# A minibinder against a glycosyl transferase family 28 C-terminal domain

The surface this binder covers is an exposed strand near the target's N-terminus, together with the helices and loops that flank it. The target is a glycosyl transferase family 28 C-terminal domain-containing protein from Nitrososphaerota, and the binder is a 73-residue miniprotein. All structures and binding outcomes here come from computation, not from experiment.

Target sequence: MCKYAVINGSHTAMGEILGAKAKPIIGIPVYDEHTNQIKWAEERKLGILAISTKQTVSAVSEIRNNYNKYQENVIEFAKNYDRSGTRKTAKIISEMLED

Starting binder sequence: MFKFLVKFKNKYLAREFIRDIKRMLKLKPEEAEKLTAHSVEPDVVEVEIPDDDDKLLEMVLAIVVKNLKKSAQ

The binder's first strand pairs with the target through backbone hydrogen bonds to target Lys3, Tyr4 and Val6. Beside it, the binder's third helix lies across target Val6, Ile28, Thr53, Thr56, Val57 and Val60. Target Glu16, Lys21 and Arg64 sit at the margins. Each variant carries one mutation, made in the working design (the best so far) and compared with it.

## The helices and the charged rim

L13A shortens binder Leu13, a first-helix residue with no steady target contact. Applied to the starting design, it is predicted to be binding-neutral. The alanine makes no lasting contact either, which probably explains the indifference, and Leu13 stays.

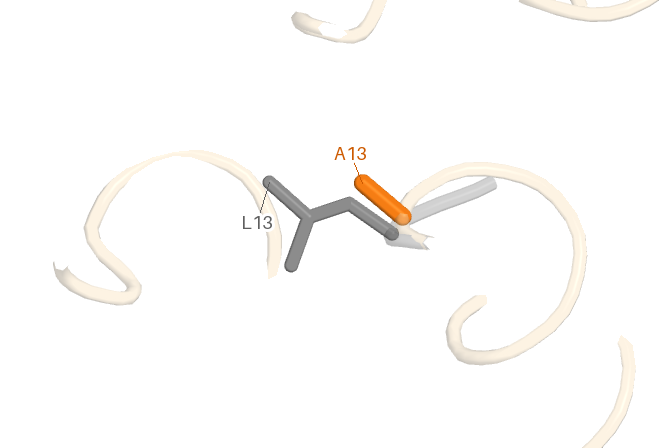
The L13A site, with no target residue near enough to draw; close-ups show the old side chain in gray, the new one in orange and target residues in blue. Each close-up shows one of several predicted models, with close polar atoms joined by dashes; the text follows the consensus of the predictions, so the two can differ.

L61M changes binder Leu61, which rests on target Thr56, Val57 and Val60 from the third helix. The model expects binding to rise, and this variant becomes the working design. Met61 keeps Thr56 and Val57 but gives up Val60, so the contacts alone do not explain the gain. A flexible, unbranched side chain may simply settle into this space more comfortably.

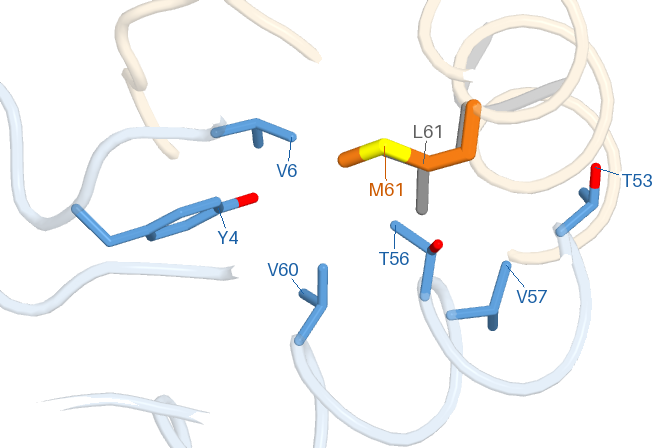
L61M with target Tyr4, Val6, Thr53, Thr56, Val57 and Val60.

D51E lengthens binder Asp51, a loop residue that holds target Arg64 through a backbone hydrogen bond and a salt bridge. Predicted binding is on par with that of the working design. Glu51 keeps the hydrogen bond but loses the salt bridge, suggesting that this particular ion pair contributes little. Asp51 is retained.

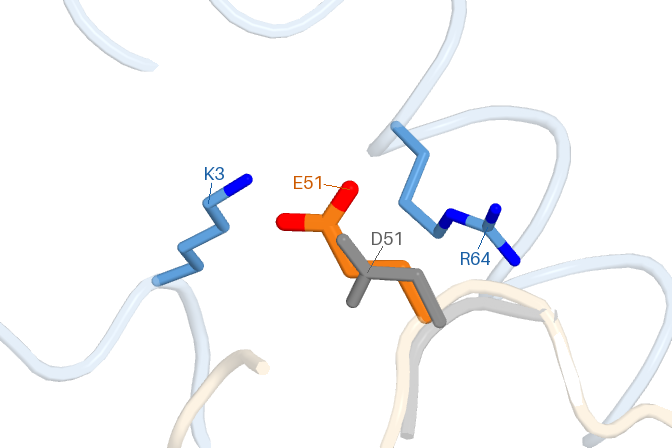
D51E with target Lys3 and Arg64.

E41D shortens binder Glu41, on the second strand, which forms a salt bridge with target Lys21. The mutation is computed to be neutral and is not kept. Asp41 has no steady target contact, apparently falling short of the lysine. Exposed salt bridges are often worth little, since water solvates the separated charges well.

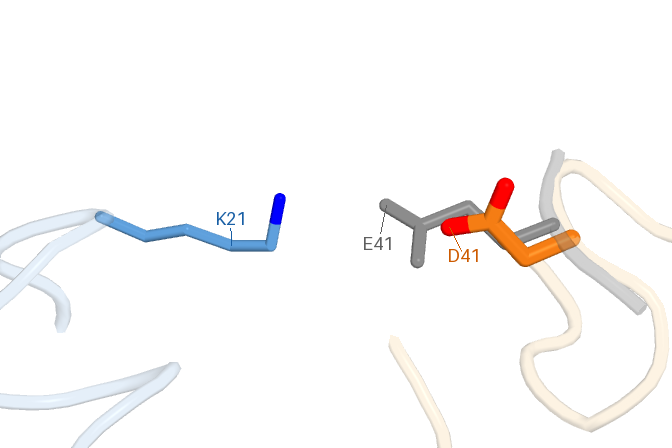
E41D with target Lys21.

## The third helix and the paired strand

M61F puts an aromatic ring in place of binder Met61, which touches target Thr56 and Val57. The model expects binding to fall sharply, so methionine stays. Phe61 touches Thr56 and Val60, and binder Asp51 gains a contact with target Arg64. Farther along the helix, however, binder Val64 loses target Val6, and binder Leu68 loses both Val6 and Ile7. The rigid ring probably props the helix away from the target strand.

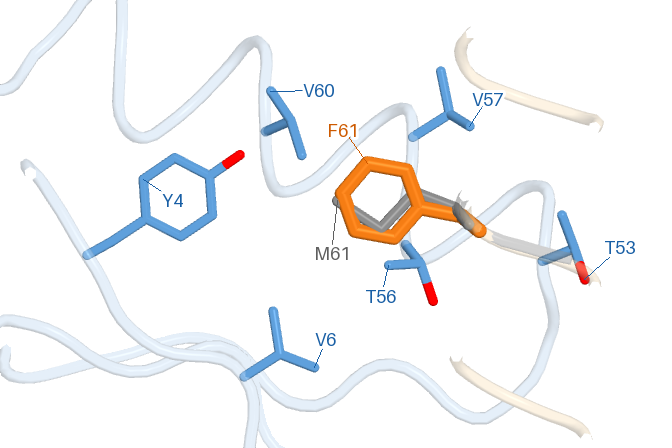
M61F with target Tyr4, Val6, Thr53, Thr56, Val57 and Val60.

F4L replaces binder Phe4, which lies against target Tyr4 and Val6 from the first strand. Predicted binding is weaker than that of the working design, and the variant is dropped. Leu4 reaches the same residues, but the neighboring strand rearranges. Binder Lys3 switches its backbone hydrogen bond from target Lys3 to Cys2 and brings its positive charge close to that of target Lys3. Binder Lys3 and Leu5 also stop packing against Cys2. This disturbed pairing may be the cost.

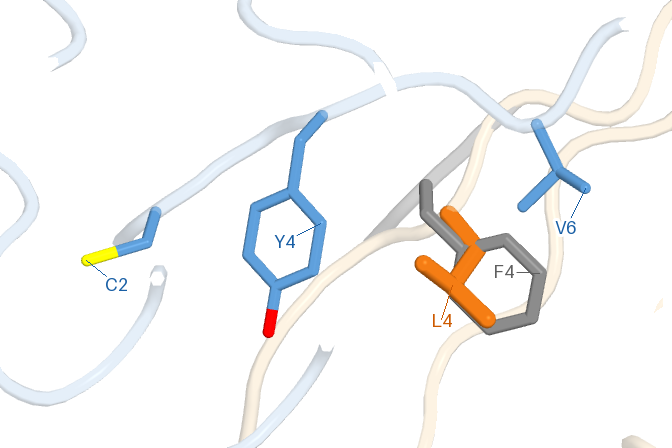
F4L with target Cys2, Tyr4 and Val6.

A62S adds a hydroxyl to binder Ala62, a third-helix residue that only grazes target Thr53. The computed effect on binding is neutral, and alanine remains. Ser62 is just as loosely engaged with Thr53, so the hydroxyl seems to find nothing useful to do.

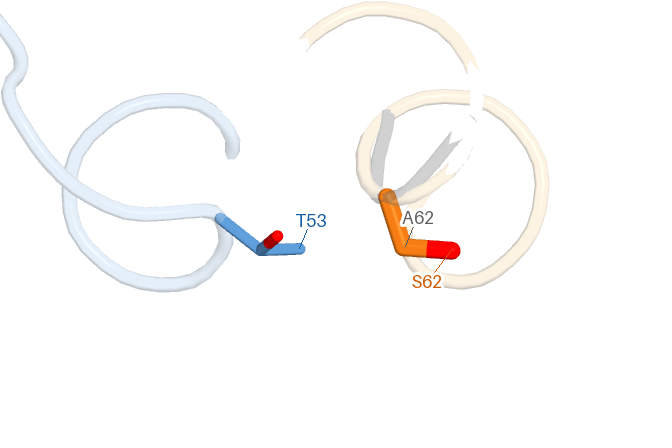
A62S with target Thr53.

K69F changes binder Lys69, near the end of the third helix, which leans on target Ile28 and hydrogen-bonds to the backbone of target Ile51. The model expects binding to fall, and the lysine is kept. Phe69 still touches Ile28, but its ring cannot supply the hydrogen bond, and binder Leu68 loses target Val6 and Ile7. Lysine probably suits this spot because it offers both a hydrocarbon stem and a polar tip that ties down the helix end.

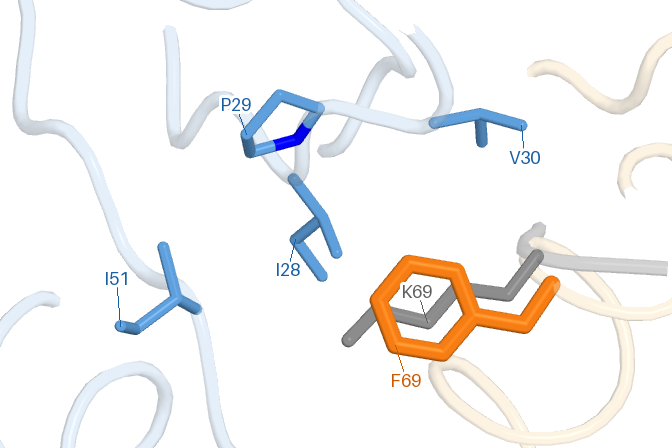
K69F with target Ile28, Pro29, Val30 and Ile51.

E58N removes the charge from binder Glu58, a third-helix residue resting against target Val57. Predicted binding matches that of the working design, which stays unchanged. Asn58 only brushes Thr53 and Val57, so neither the charge nor the closer contact appears to matter much.

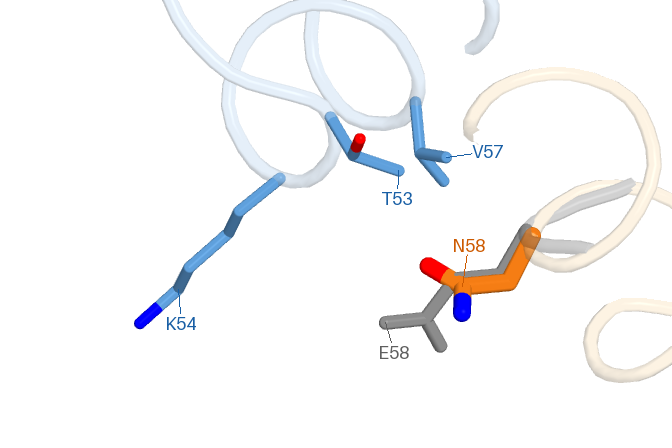
E58N with target Thr53, Lys54 and Val57.

M61I puts a β-branched side chain in place of binder Met61 and its contacts with target Thr56 and Val57. In the model it disfavors binding, and it is not adopted. Ile61 keeps both contacts and adds Thr53, so touching more residues does not ensure a better fit. With methionine ahead of leucine, isoleucine and phenylalanine, the likely preference is for a slender chain that can bend to the surface.

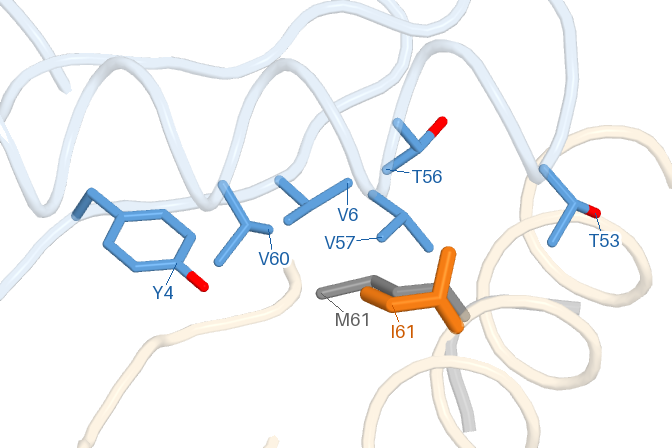
M61I with target Tyr4, Val6, Thr53, Thr56, Val57 and Val60.

## Side chains along the strand and helix face

F4A removes the ring that binder Phe4 sets against target Tyr4 and Val6. The model expects binding to hold, and the working design keeps Phe4. Ala4 touches only Tyr4, while binder Phe2 picks up target Tyr67. The ring is apparently dispensable. Unlike leucine, alanine leaves the strand pairing intact, which may be why it is tolerated.

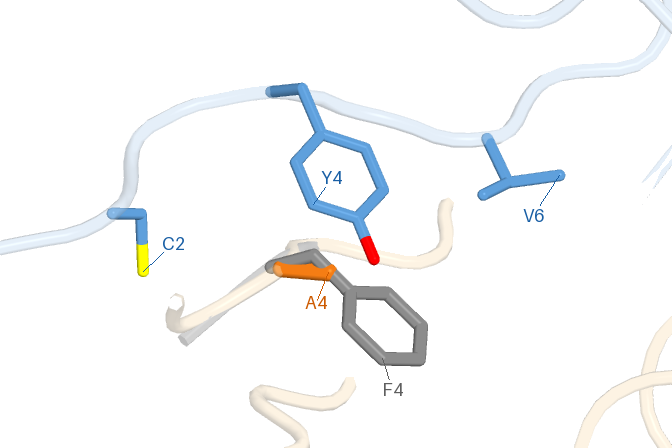
F4A with target Cys2, Tyr4 and Val6.

L5D introduces a charge at binder Leu5, whose side chain lies among target Cys2, Ala5 and Lys21 while its backbone hydrogen-bonds to Tyr4 and Val6. Predicted binding is far weaker than that of the working design, so leucine stays. Asp5 keeps the backbone bonds and the Ala5 contact, and even forms a salt bridge with target Lys23. But it loses Cys2 and Lys21, binder Lys3 and Glu46 also come away from Cys2, and the backbone bond between the two chains' Lys3 residues breaks. The salt bridge probably cannot repay the cost of taking a carboxylate out of water and loosening the strand.

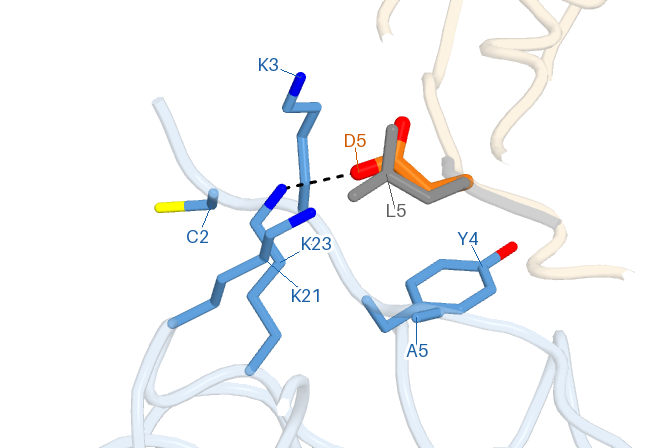
L5D with target Cys2, Lys3, Tyr4, Ala5, Lys21 and Lys23.

E58F places a large hydrophobic group at binder Glu58, which contacts target Val57. The mutation is predicted to be binding-neutral and is left behind. Phe58 touches both Thr53 and Val57, to no clear benefit. With acid, amide and ring faring alike, this position is probably too peripheral to discriminate.

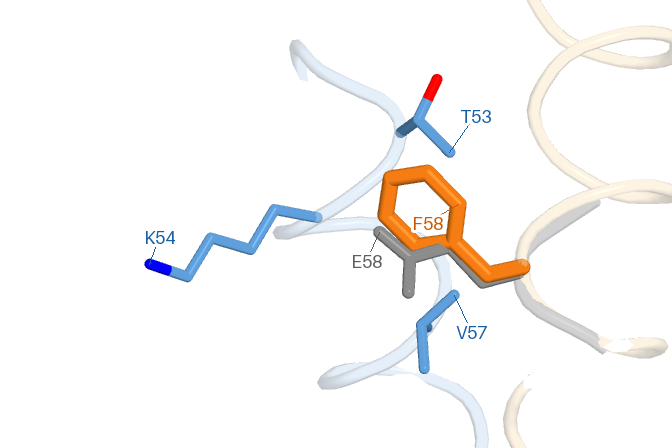
E58F with target Thr53, Lys54 and Val57.

F4I offers a β-branched replacement for binder Phe4, the neighbor of target Tyr4 and Val6. The model expects binding to fall, and Phe4 remains. Ile4 touches only Tyr4, and binder Glu46 loses target Cys2. Losing Val6 is unlikely to be the whole reason, since alanine loses it too. Both branched replacements disturb contacts around Cys2, which suggests that shape matters here more than size.

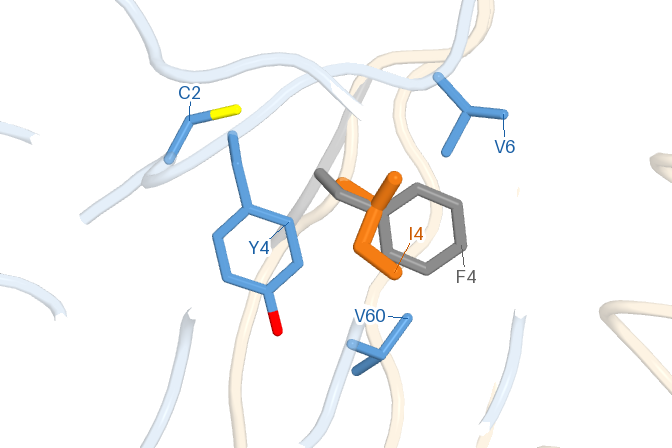
F4I with target Cys2, Tyr4, Val6 and Val60.

V65N makes a polar residue of binder Val65, which meets target Ile28 from the third helix. Computed binding is level with that of the working design, and valine is retained. Asn65 keeps the Ile28 contact and adds a hydrogen bond to target Thr56. That bond may just offset the cost of partly burying an amide.

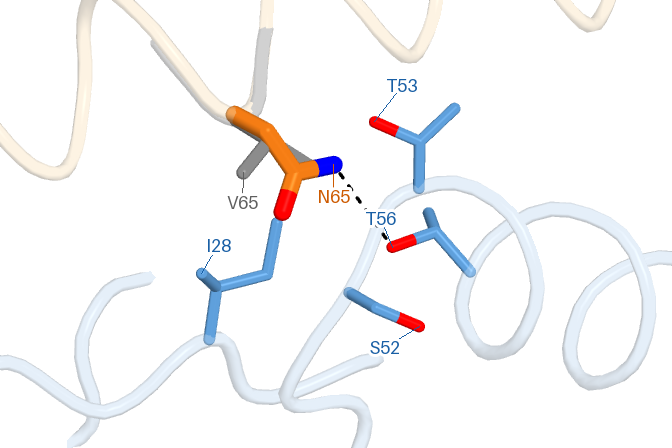
V65N with target Ile28, Ser52, Thr53 and Thr56.

## The edges of the interface

F2E exchanges a ring for an acid at binder Phe2, which sits at the start of the first strand against target Lys3, Tyr4 and Arg64. It is predicted to favor binding strongly, and the variant becomes the working design. Glu2 hydrogen-bonds to Tyr4 and forms a salt bridge with Arg64. Binder Asp54 also gains a salt bridge to Arg64, while binder Asp51 loses its backbone hydrogen bond to it. A carboxylate probably complements the neighboring tyrosine and arginine better than a ring does, though the rearrangement around Arg64 may share in the gain.

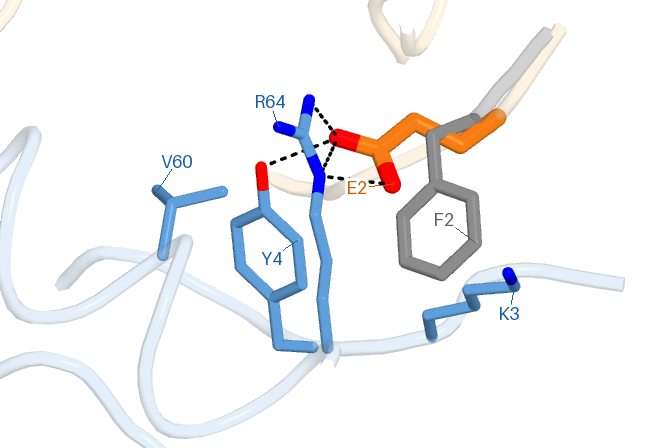
F2E with target Lys3, Tyr4, Val60 and Arg64.

V44Q lengthens binder Val44, a third-strand residue in only glancing contact with target Glu16. The model expects binding to hold, so valine stays. Gln44 hydrogen-bonds to Glu16, but binder Leu5 loses target Cys2 and binder Glu41 loses its salt bridge with target Lys21. The gain and losses may roughly cancel.

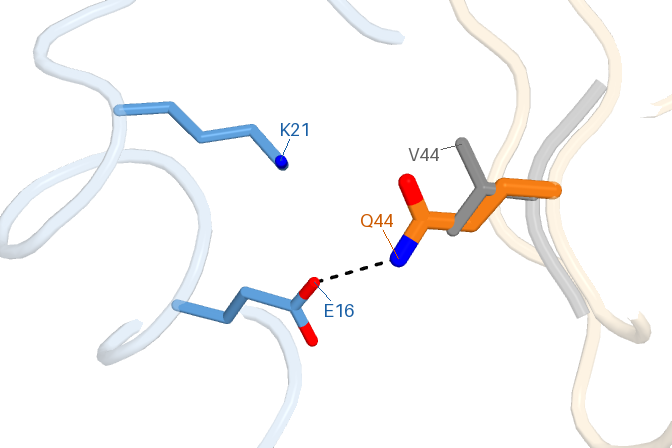
V44Q with target Glu16 and Lys21.

L68I moves the branch point of binder Leu68, which covers target Val6, Ile7 and Ile28 from the third helix. Predicted binding is comparable to that of the working design, and the mutation is not carried forward. Ile68 keeps these contacts and also reaches target Asn8. The patch seems to accept either aliphatic shape.

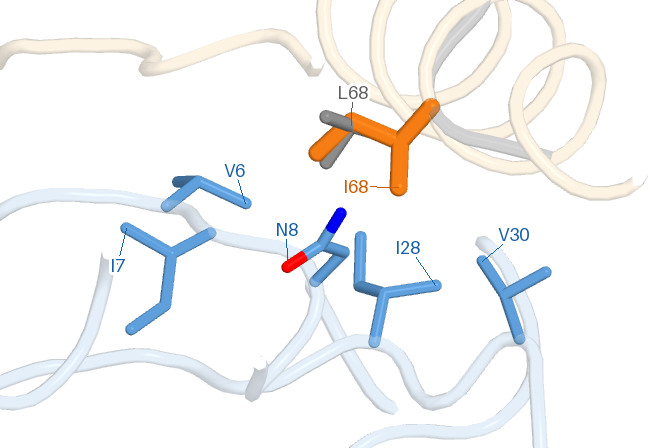
L68I with target Val6, Ile7, Asn8, Ile28 and Val30.

D51E is now made with Glu2 present, where binder Asp51 has only a marginal contact with target Arg64. Applied to this working design, it is computed to be neutral, and Asp51 stays. Glu51 forms a salt bridge with target Lys3 and a backbone hydrogen bond to Arg64, but binder Asp54 loses its bridge to Arg64. This looks like an exchange of interactions of similar worth.

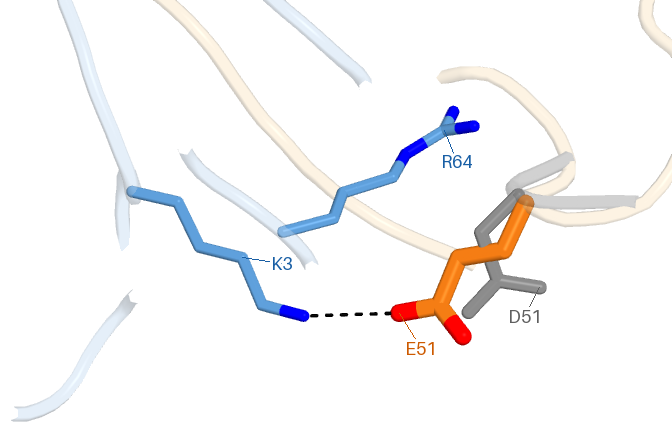
D51E in the Glu2 background, with target Lys3 and Arg64.

## The whole interface

The best design overall is F2E + L61M. Its predicted binding is far stronger than that of the start, and its interface is modelled with confidence. In this complex, binder Met61 reaches target Val6 as well as Thr56 and Val57.

Final binder sequence: MEKFLVKFKNKYLAREFIRDIKRMLKLKPEEAEKLTAHSVEPDVVEVEIPDDDDKLLEMVMAIVVKNLKKSAQ

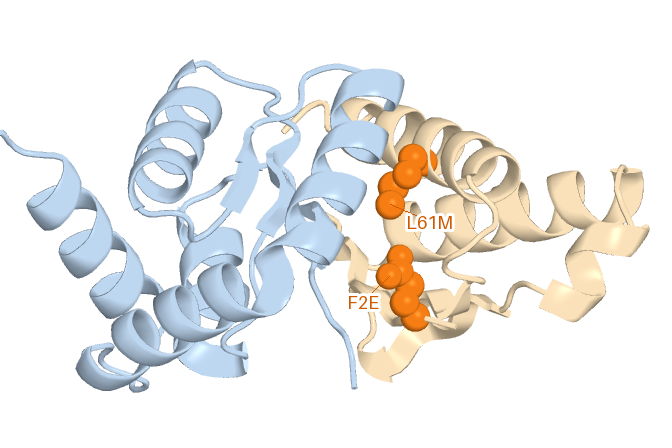
The final complex, with the target in pale blue, the binder in pale orange and the side chains changed by F2E + L61M as orange spheres.

The predictions favor a binder that pairs cleanly with target Lys3, Tyr4 and Val6. On that binder strand, they favor glutamate at position 2, facing target Tyr4 and Arg64, and a hydrophobic leucine at position 5, against target Cys2, Ala5 and Lys21. Position 4 accepts phenylalanine or alanine.

On the binder's third helix, they favor flexible methionine at 61, leucine or isoleucine at 68 over target Val6, Ile7 and Ile28, and lysine at 69 to reach the backbone of target Ile51. Binder positions 13, 41, 44, 51, 58, 62 and 65 tolerate the substitutions tried, without predicted gain.

The choices to avoid, by these predictions, are leucine or isoleucine at 4, aspartate at 5, isoleucine or phenylalanine at 61, and phenylalanine at 69. Most of them disturb contacts beyond the mutated residue, so a side chain here should above all leave the strand paired and the helix seated.